User: What surface does this minibinder cover on its target, a TIGR03618 family F420-dependent PPOX class oxidoreductase from a Dehalococcoidia bacterium?

Target: MRMIGTEAFDRFVSENRWAVITTVRKSGQPSSSVVAYAREGDTLVVSTTAPTLKVKTLENDPRVTITVFNDAAPFNFVTVEGRCEIEREGLEHATHLVFENIKGSGFTEPEDLPAWLEAQRRVILRIHAERVSGVIR

Starting binder: NNGGGSNADNFTIQEQLAAMKIIKSVGIIVETLKQLTKEAEEAGDKKSAKKLKKILKIYQKKLEKLQSKYFDF

Model: It covers a stretch of strands with neighbouring helices and loops, where hydrophobic side chains lie among polar and positively charged ones. The 73-residue binder meets this surface with two helices and its terminal loops. All structures and outcomes here are computed predictions, not experimental measurements.

User: What happens with G5->N + K24->T + E31->R + Q67->E?

Model: Predicted affinity falls sharply. Originally, K24 in helix 1 rests on target S105, while Q67 in helix 2 hydrogen-bonds to the target's G106 backbone and touches F107. Binder G5 and E31 have no lasting contacts. The candidate cannot be placed reliably, and no single replacement can be blamed.

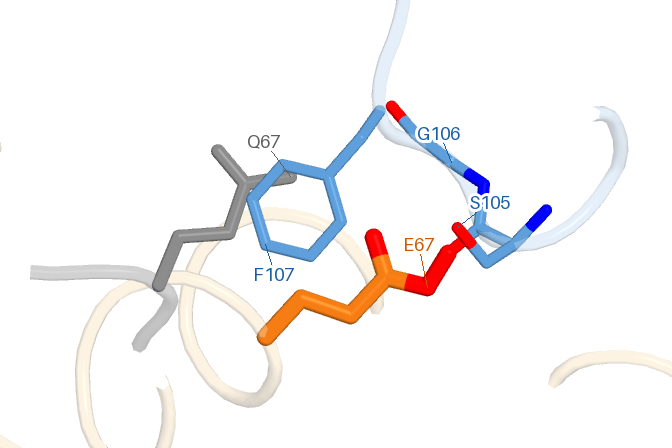
Q67->E near target S105, G106 and F107, with the old side chain gray, the new one orange and target residues blue. Throughout, dashed lines are the polar contacts of just the one model drawn; only those that persist from model to model count as bonds in the text.

User: And Q16->W alone, in helix 1?

Model: It is a poorer predicted binder. Glutamine lies against target V34 and hydrogen-bonds to its backbone. Tryptophan leaves the binding geometry uncertain, perhaps because its bulky ring cannot reproduce the amide's bond.

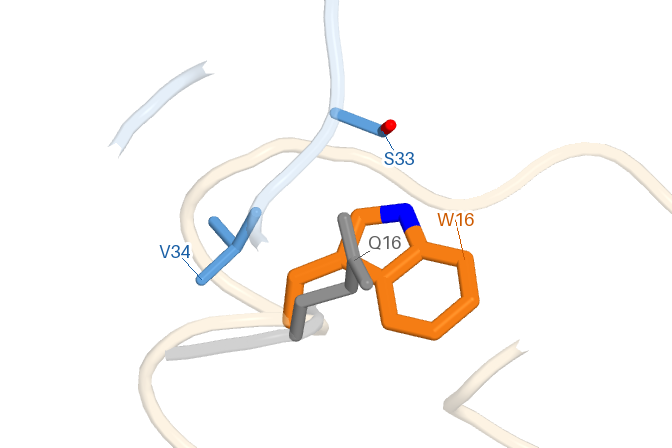
Q16->W laid onto the earlier pose, beside target S33 and V34.

User: How about I13->L + I23->M + G27->S + F71->W?

Model: This candidate underperforms badly in silico. In helix 1, I13 originally meets target V20, S32 and V34, I23 meets target G106 and F107, and G27 grazes that same glycine. Tail residue F71 sits against target W18, V34 and F107. No dependable pose emerges afterwards; crowding is possible, but the effects cannot be separated.

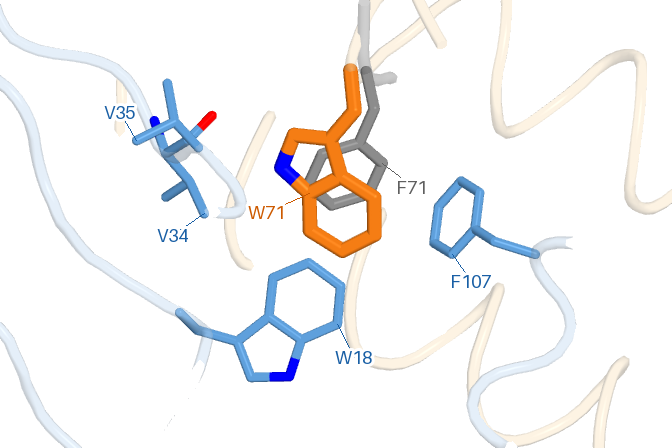
F71->W with target W18, V34, V35 and F107.

User: What does Q16->S do?

Model: Predicted affinity falls, and the binder's placement becomes unclear. Serine is polar too, but may be too short to reach the target V34 backbone as glutamine does.

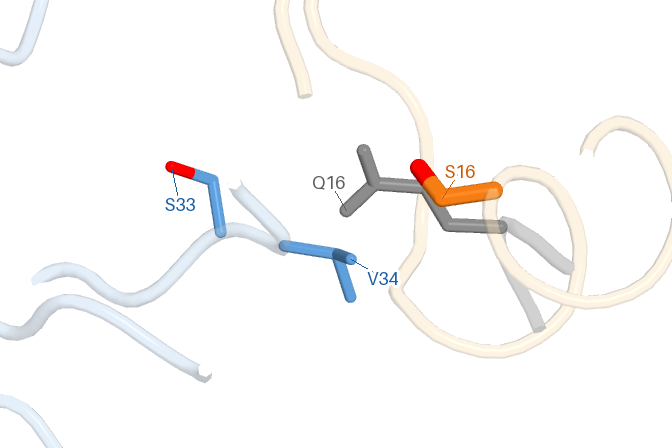
Q16->S beside target S33 and V34.

User: And I23->T?

Model: It underperforms in silico. Threonine still touches target G106 and F107, but offers less nonpolar surface, which may matter beside an aromatic ring. Binder F71 also loses target W18 and V34. A new salt bridge from binder K21 to target D71 and a contact from binder D72 to target T52 do not compensate.

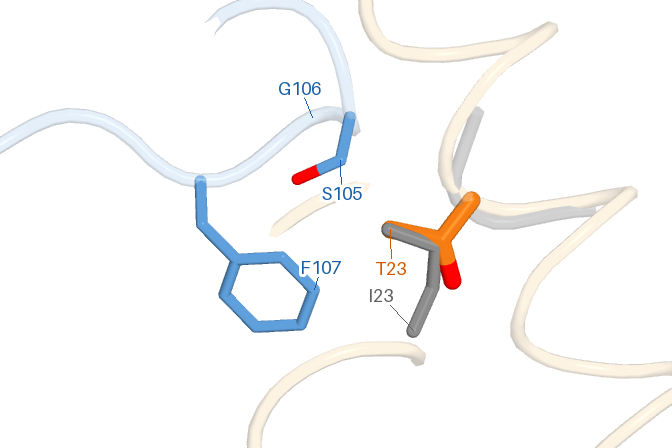
I23->T against target S105, G106 and F107.

User: What about D72->Q, in the tail?

Model: It is a poorer predicted binder. Aspartate hydrogen-bonds to target T48 and forms a salt bridge with target K54. Glutamine keeps a backbone hydrogen bond to target R122 and touches T52, but gives up T48 and makes only a hydrogen bond to K54. Binder F71 loses target W18 too. The longer side chain may fit this polar site less well.

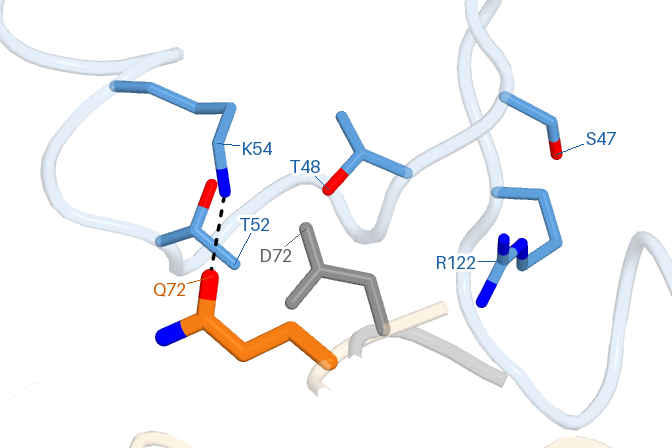
D72->Q among target S47, T48, T52, K54 and R122.

User: How does L63->K + Q67->A + F71->Y + D72->E fare?

Model: Predicted affinity drops steeply, with no trustworthy pose. Binder L63 originally only brushes target G106. Alanine removes the amide that bonds to that glycine, tyrosine adds a hydroxyl at a hydrophobic contact, and glutamate lengthens the side chain facing target T48 and K54. Any of these could contribute.

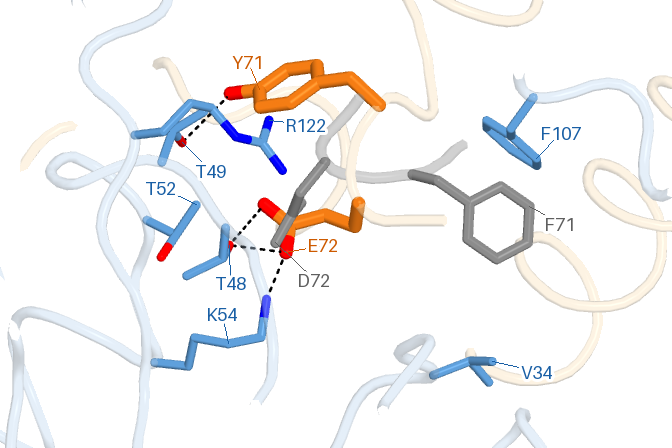
D72->E + F71->Y with target V34, T48, K54, F107 and R122.

User: And Q16->M?

Model: It underperforms in silico. Methionine still touches target V34, but the hydrogen bond is gone and the binder shifts. Binder I13 and L17 leave V34, and L17 trades target F69 for target D71. Binder E31 and D72 gain hydrogen bonds to target T108 and S33, respectively. This suggests glutamine helps hold helix 1 in register.

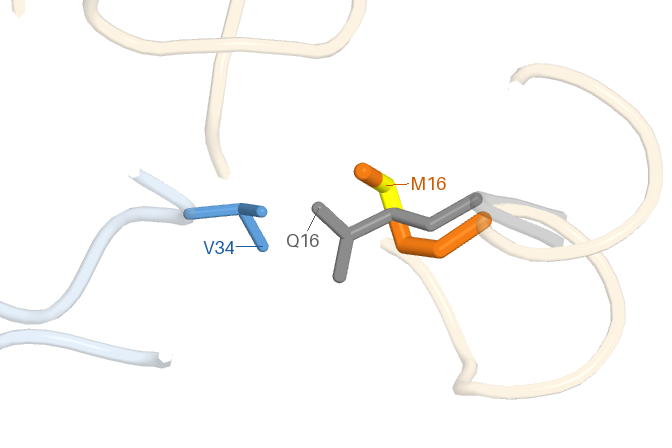
Q16->M beside target V34, with the old binder laid onto the new pose.

User: What about G3->N + Q14->A + Q35->R + D72->S?

Model: This is a better predicted binder and becomes the working design, with all four replacements carried forward. Binder positions 3, 14 and 35 have no persistent target contact before or after. S72 keeps the bonds to target T48 and R122, swaps the K54 salt bridge for a hydrogen bond, and pairs backbone to backbone with target T49, although binder F71 loses target W18. A small hydroxyl side chain may let the tail settle closer, but serine's contribution is not isolated.

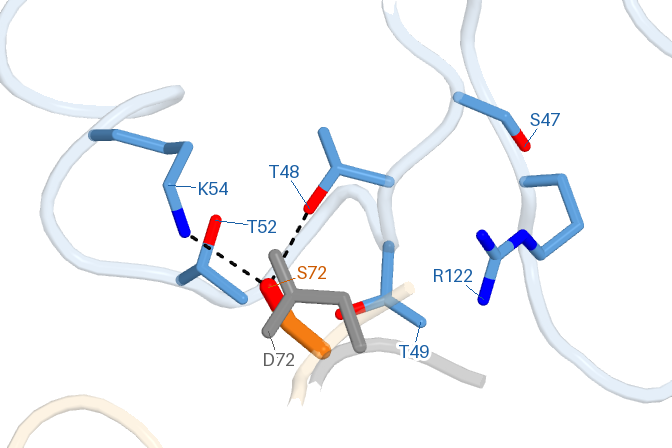
D72->S among target T48, T49, K54 and R122.

User: From there, what does L17->D + L63->M + F71->L + S72->F do?

Model: Predicted affinity plunges, and no pose is convincing. Aspartate puts charge where binder L17 meets hydrophobic target V34 and F69, and phenylalanine removes the hydroxyl facing target T48 and K54. Binder position 71 loses the ring lying on target V34 and F107, while position 63 is peripheral. Several mismatches may add up.

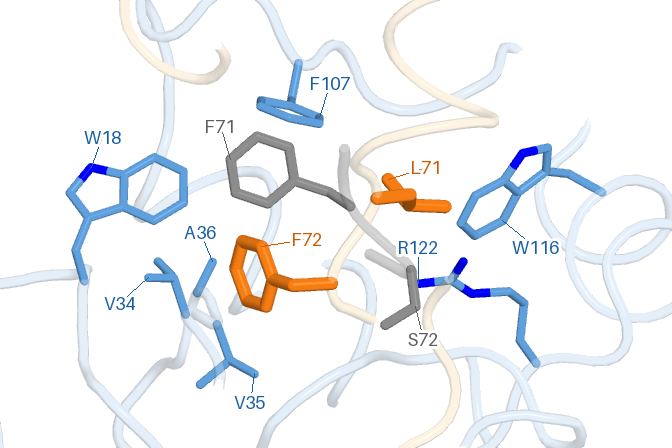
S72->F + F71->L laid onto the earlier pose, near target W18, V34, F107 and R122.

User: And N1->V + D9->M + Q16->I + S72->D?

Model: The candidate is a poorer predicted binder. Binder position 1 stays unengaged, M9 loses aspartate's hold on target L53, and I16 touches target V34 without a hydrogen bond. D72 exchanges target T48, T49 and R122 for S33 and V34, forming a salt bridge with K54. The binder moves: its tail gains target W18 and W116, but its I13 and L17 leave V34. Losing the polar anchors may permit this slide.

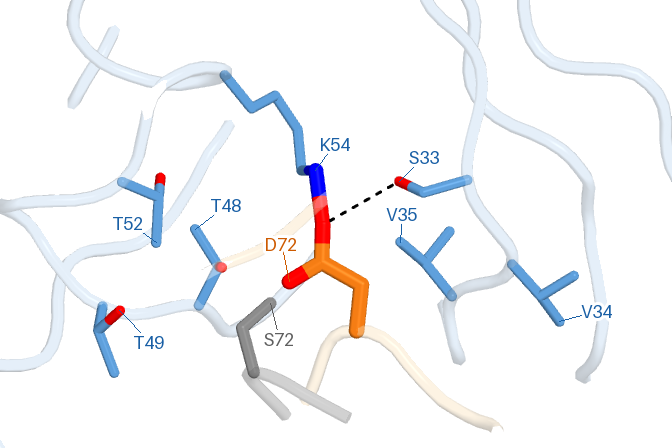
S72->D with target S33, V34, T48, T49 and K54.

User: How about N1->S + Q16->R + M20->L + F71->H?

Model: Predicted affinity falls. Binder position 1 remains free, and L20 in helix 1 adds target F107 to methionine's W18 contact. However, R16 meets target V34 without the hydrogen bond, and H71 leaves V34 and only skims target F107, Q120 and R122. Binder S72 also loses its bonds to target T48 and T49, and D9 its bond to target L53. These losses plausibly outweigh the added contact.

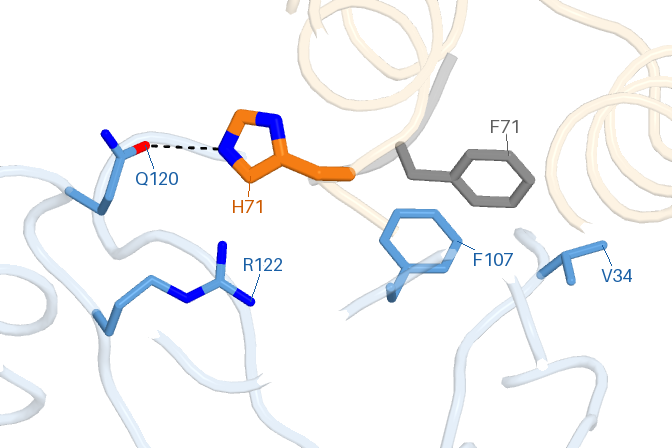
F71->H near target V34, F107, Q120 and R122.

User: What does I13->Q do?

Model: It is a far poorer predicted binder, with no well-defined placement. Isoleucine nestles against target V20 and V34. A polar amide there would probably shed water without finding hydrogen-bond partners on those valine side chains.

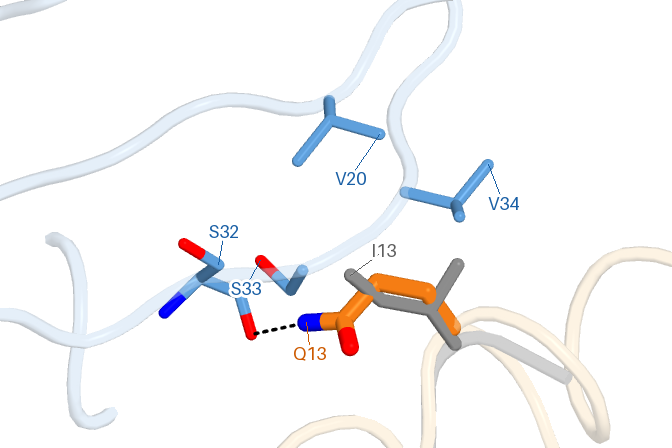
I13->Q beside target V20, S32, S33 and V34.

User: And N1->S + M20->F + L52->Y + S72->D?

Model: It underperforms heavily in silico. Binder positions 1 and 52 form no stable contacts either way. F20 reaches beyond target W18 to V34 and F107, but D72 merely touches target T52, without serine's hydrogen bonds. Binder L17 loses target V34, D9 loses its bond to target L53, and F73 trades target I102 for V35. The larger ring might disturb its neighbours, though the cause is unresolved.

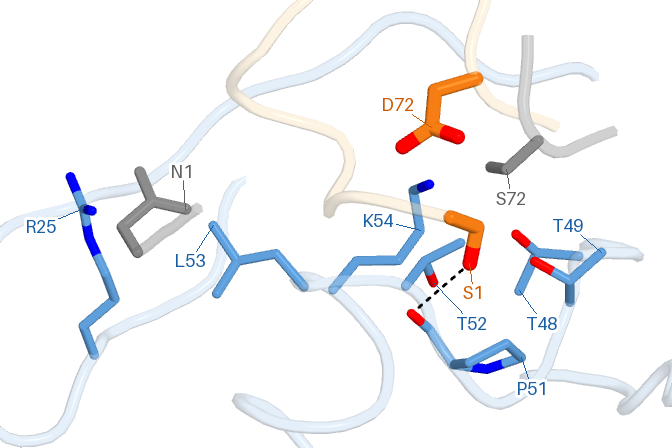
S72->D + N1->S with target R25, T48, T49, T52 and K54.

User: What about G4->D, in the N-terminal loop?

Model: Predicted affinity is essentially unchanged, so the working design keeps glycine. Neither residue engages the target steadily. The backbone bond between binder S72 and target T49 disappears, suggesting it is dispensable.

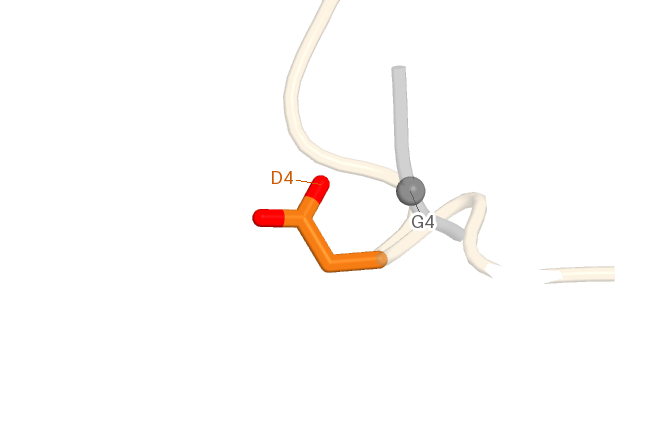
G4->D with the old binder laid onto the new pose and no target residue close enough to draw.

User: And F11->A, in the same loop?

Model: Predicted affinity rises greatly, and this candidate becomes the working design. Neither side chain has a lasting target contact. Binder D9 gains target T52, and S72 loses its bond to target T49. These small changes do not explain so large a gain.

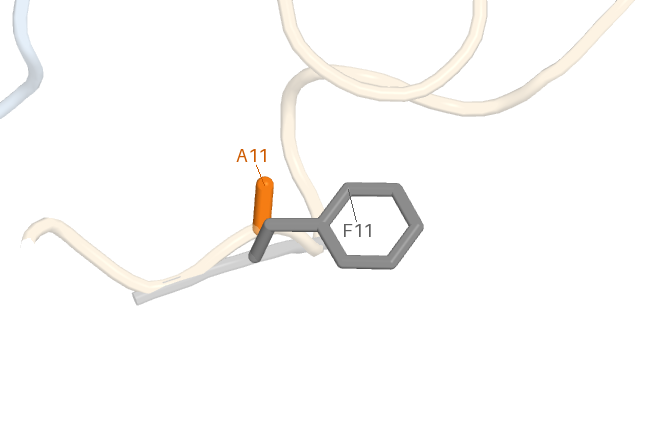
F11->A, with no target residue close enough to draw.

User: How does Q16->W fare in this background?

Model: It is a much poorer predicted binder. Again the pose becomes unreliable, consistent with a need for glutamine's hydrogen bond to the target V34 backbone.

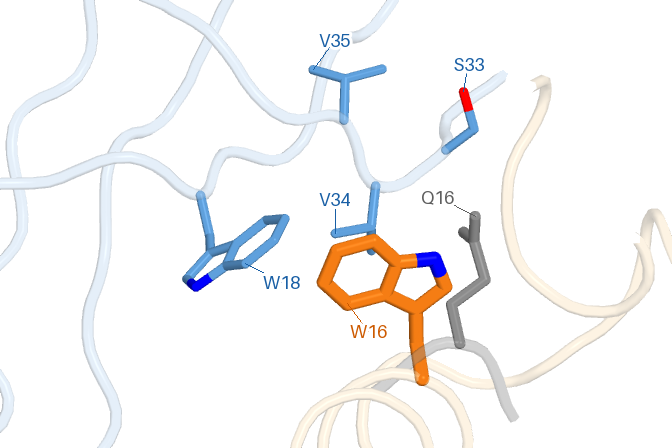
Q16->W near target W18, S33, V34 and V35.

User: What about L17->W + L63->K + F71->Y + F73->W?

Model: It underperforms by a wide margin in silico, without a credible pose. In the working design, terminal F73 fits among target S47, V98, F99, I102 and F107, while binder L17 and F71 share target V34. Enlarging all three may overfill the interface, and lysine adds charge near target G106, but no replacement is isolated.

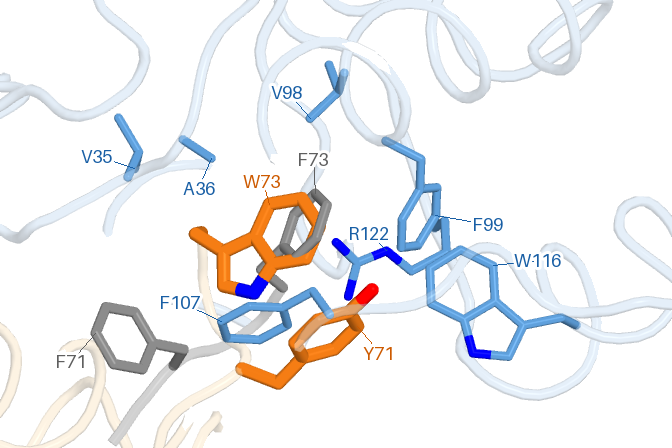
F73->W + F71->Y with target V98, F99, F107 and W116.

User: Which design is best overall, and what does this target want?

Model: The best carries G3->N + F11->A + Q14->A + Q35->R + D72->S. It is a far better predicted binder than the start, with a confidently modelled interface.

Final binder: NNNGGSNADNATIAEQLAAMKIIKSVGIIVETLKRLTKEAEEAGDKKSAKKLKKILKIYQKKLEKLQSKYFSF

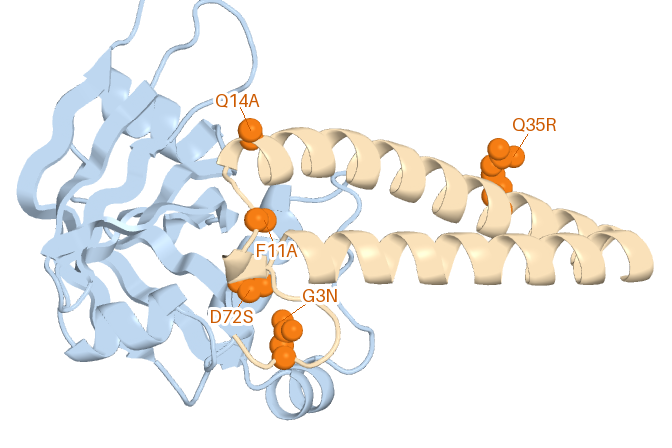
The final complex, with the target pale blue, the binder pale orange and side chains that differ from the start as orange spheres.

The predictions favor a hydrophobic face on helix 1: I13 on target V20 and V34, L17 on target V34 and F69, M20 on target W18, and I23 on target G106 and F107. In the tail, they favor phenylalanines, with F71 against target V34 and F107, and F73 among target V98, F99, I102 and F107.

Around these, binder D9, Q16, K24 and Q67 hydrogen-bond to the target backbone at L53, V34, S105 and G106, respectively, with K24 using its own backbone. Glutamine 16 has the clearest support, since small, bulky and nonpolar replacements all lower predicted affinity. Binder position 72 appears to suit a small polar side chain facing target T48 and K54, and alanine is favored over phenylalanine at position 11 despite making no steady contact.

The predictions argue against replacing Q16, putting polar residues at binder positions 13 or 23, or lengthening the side chain at 72. Larger rings at 17, 20, 71 and 73 also look unfavorable, though that evidence comes only from combined replacements.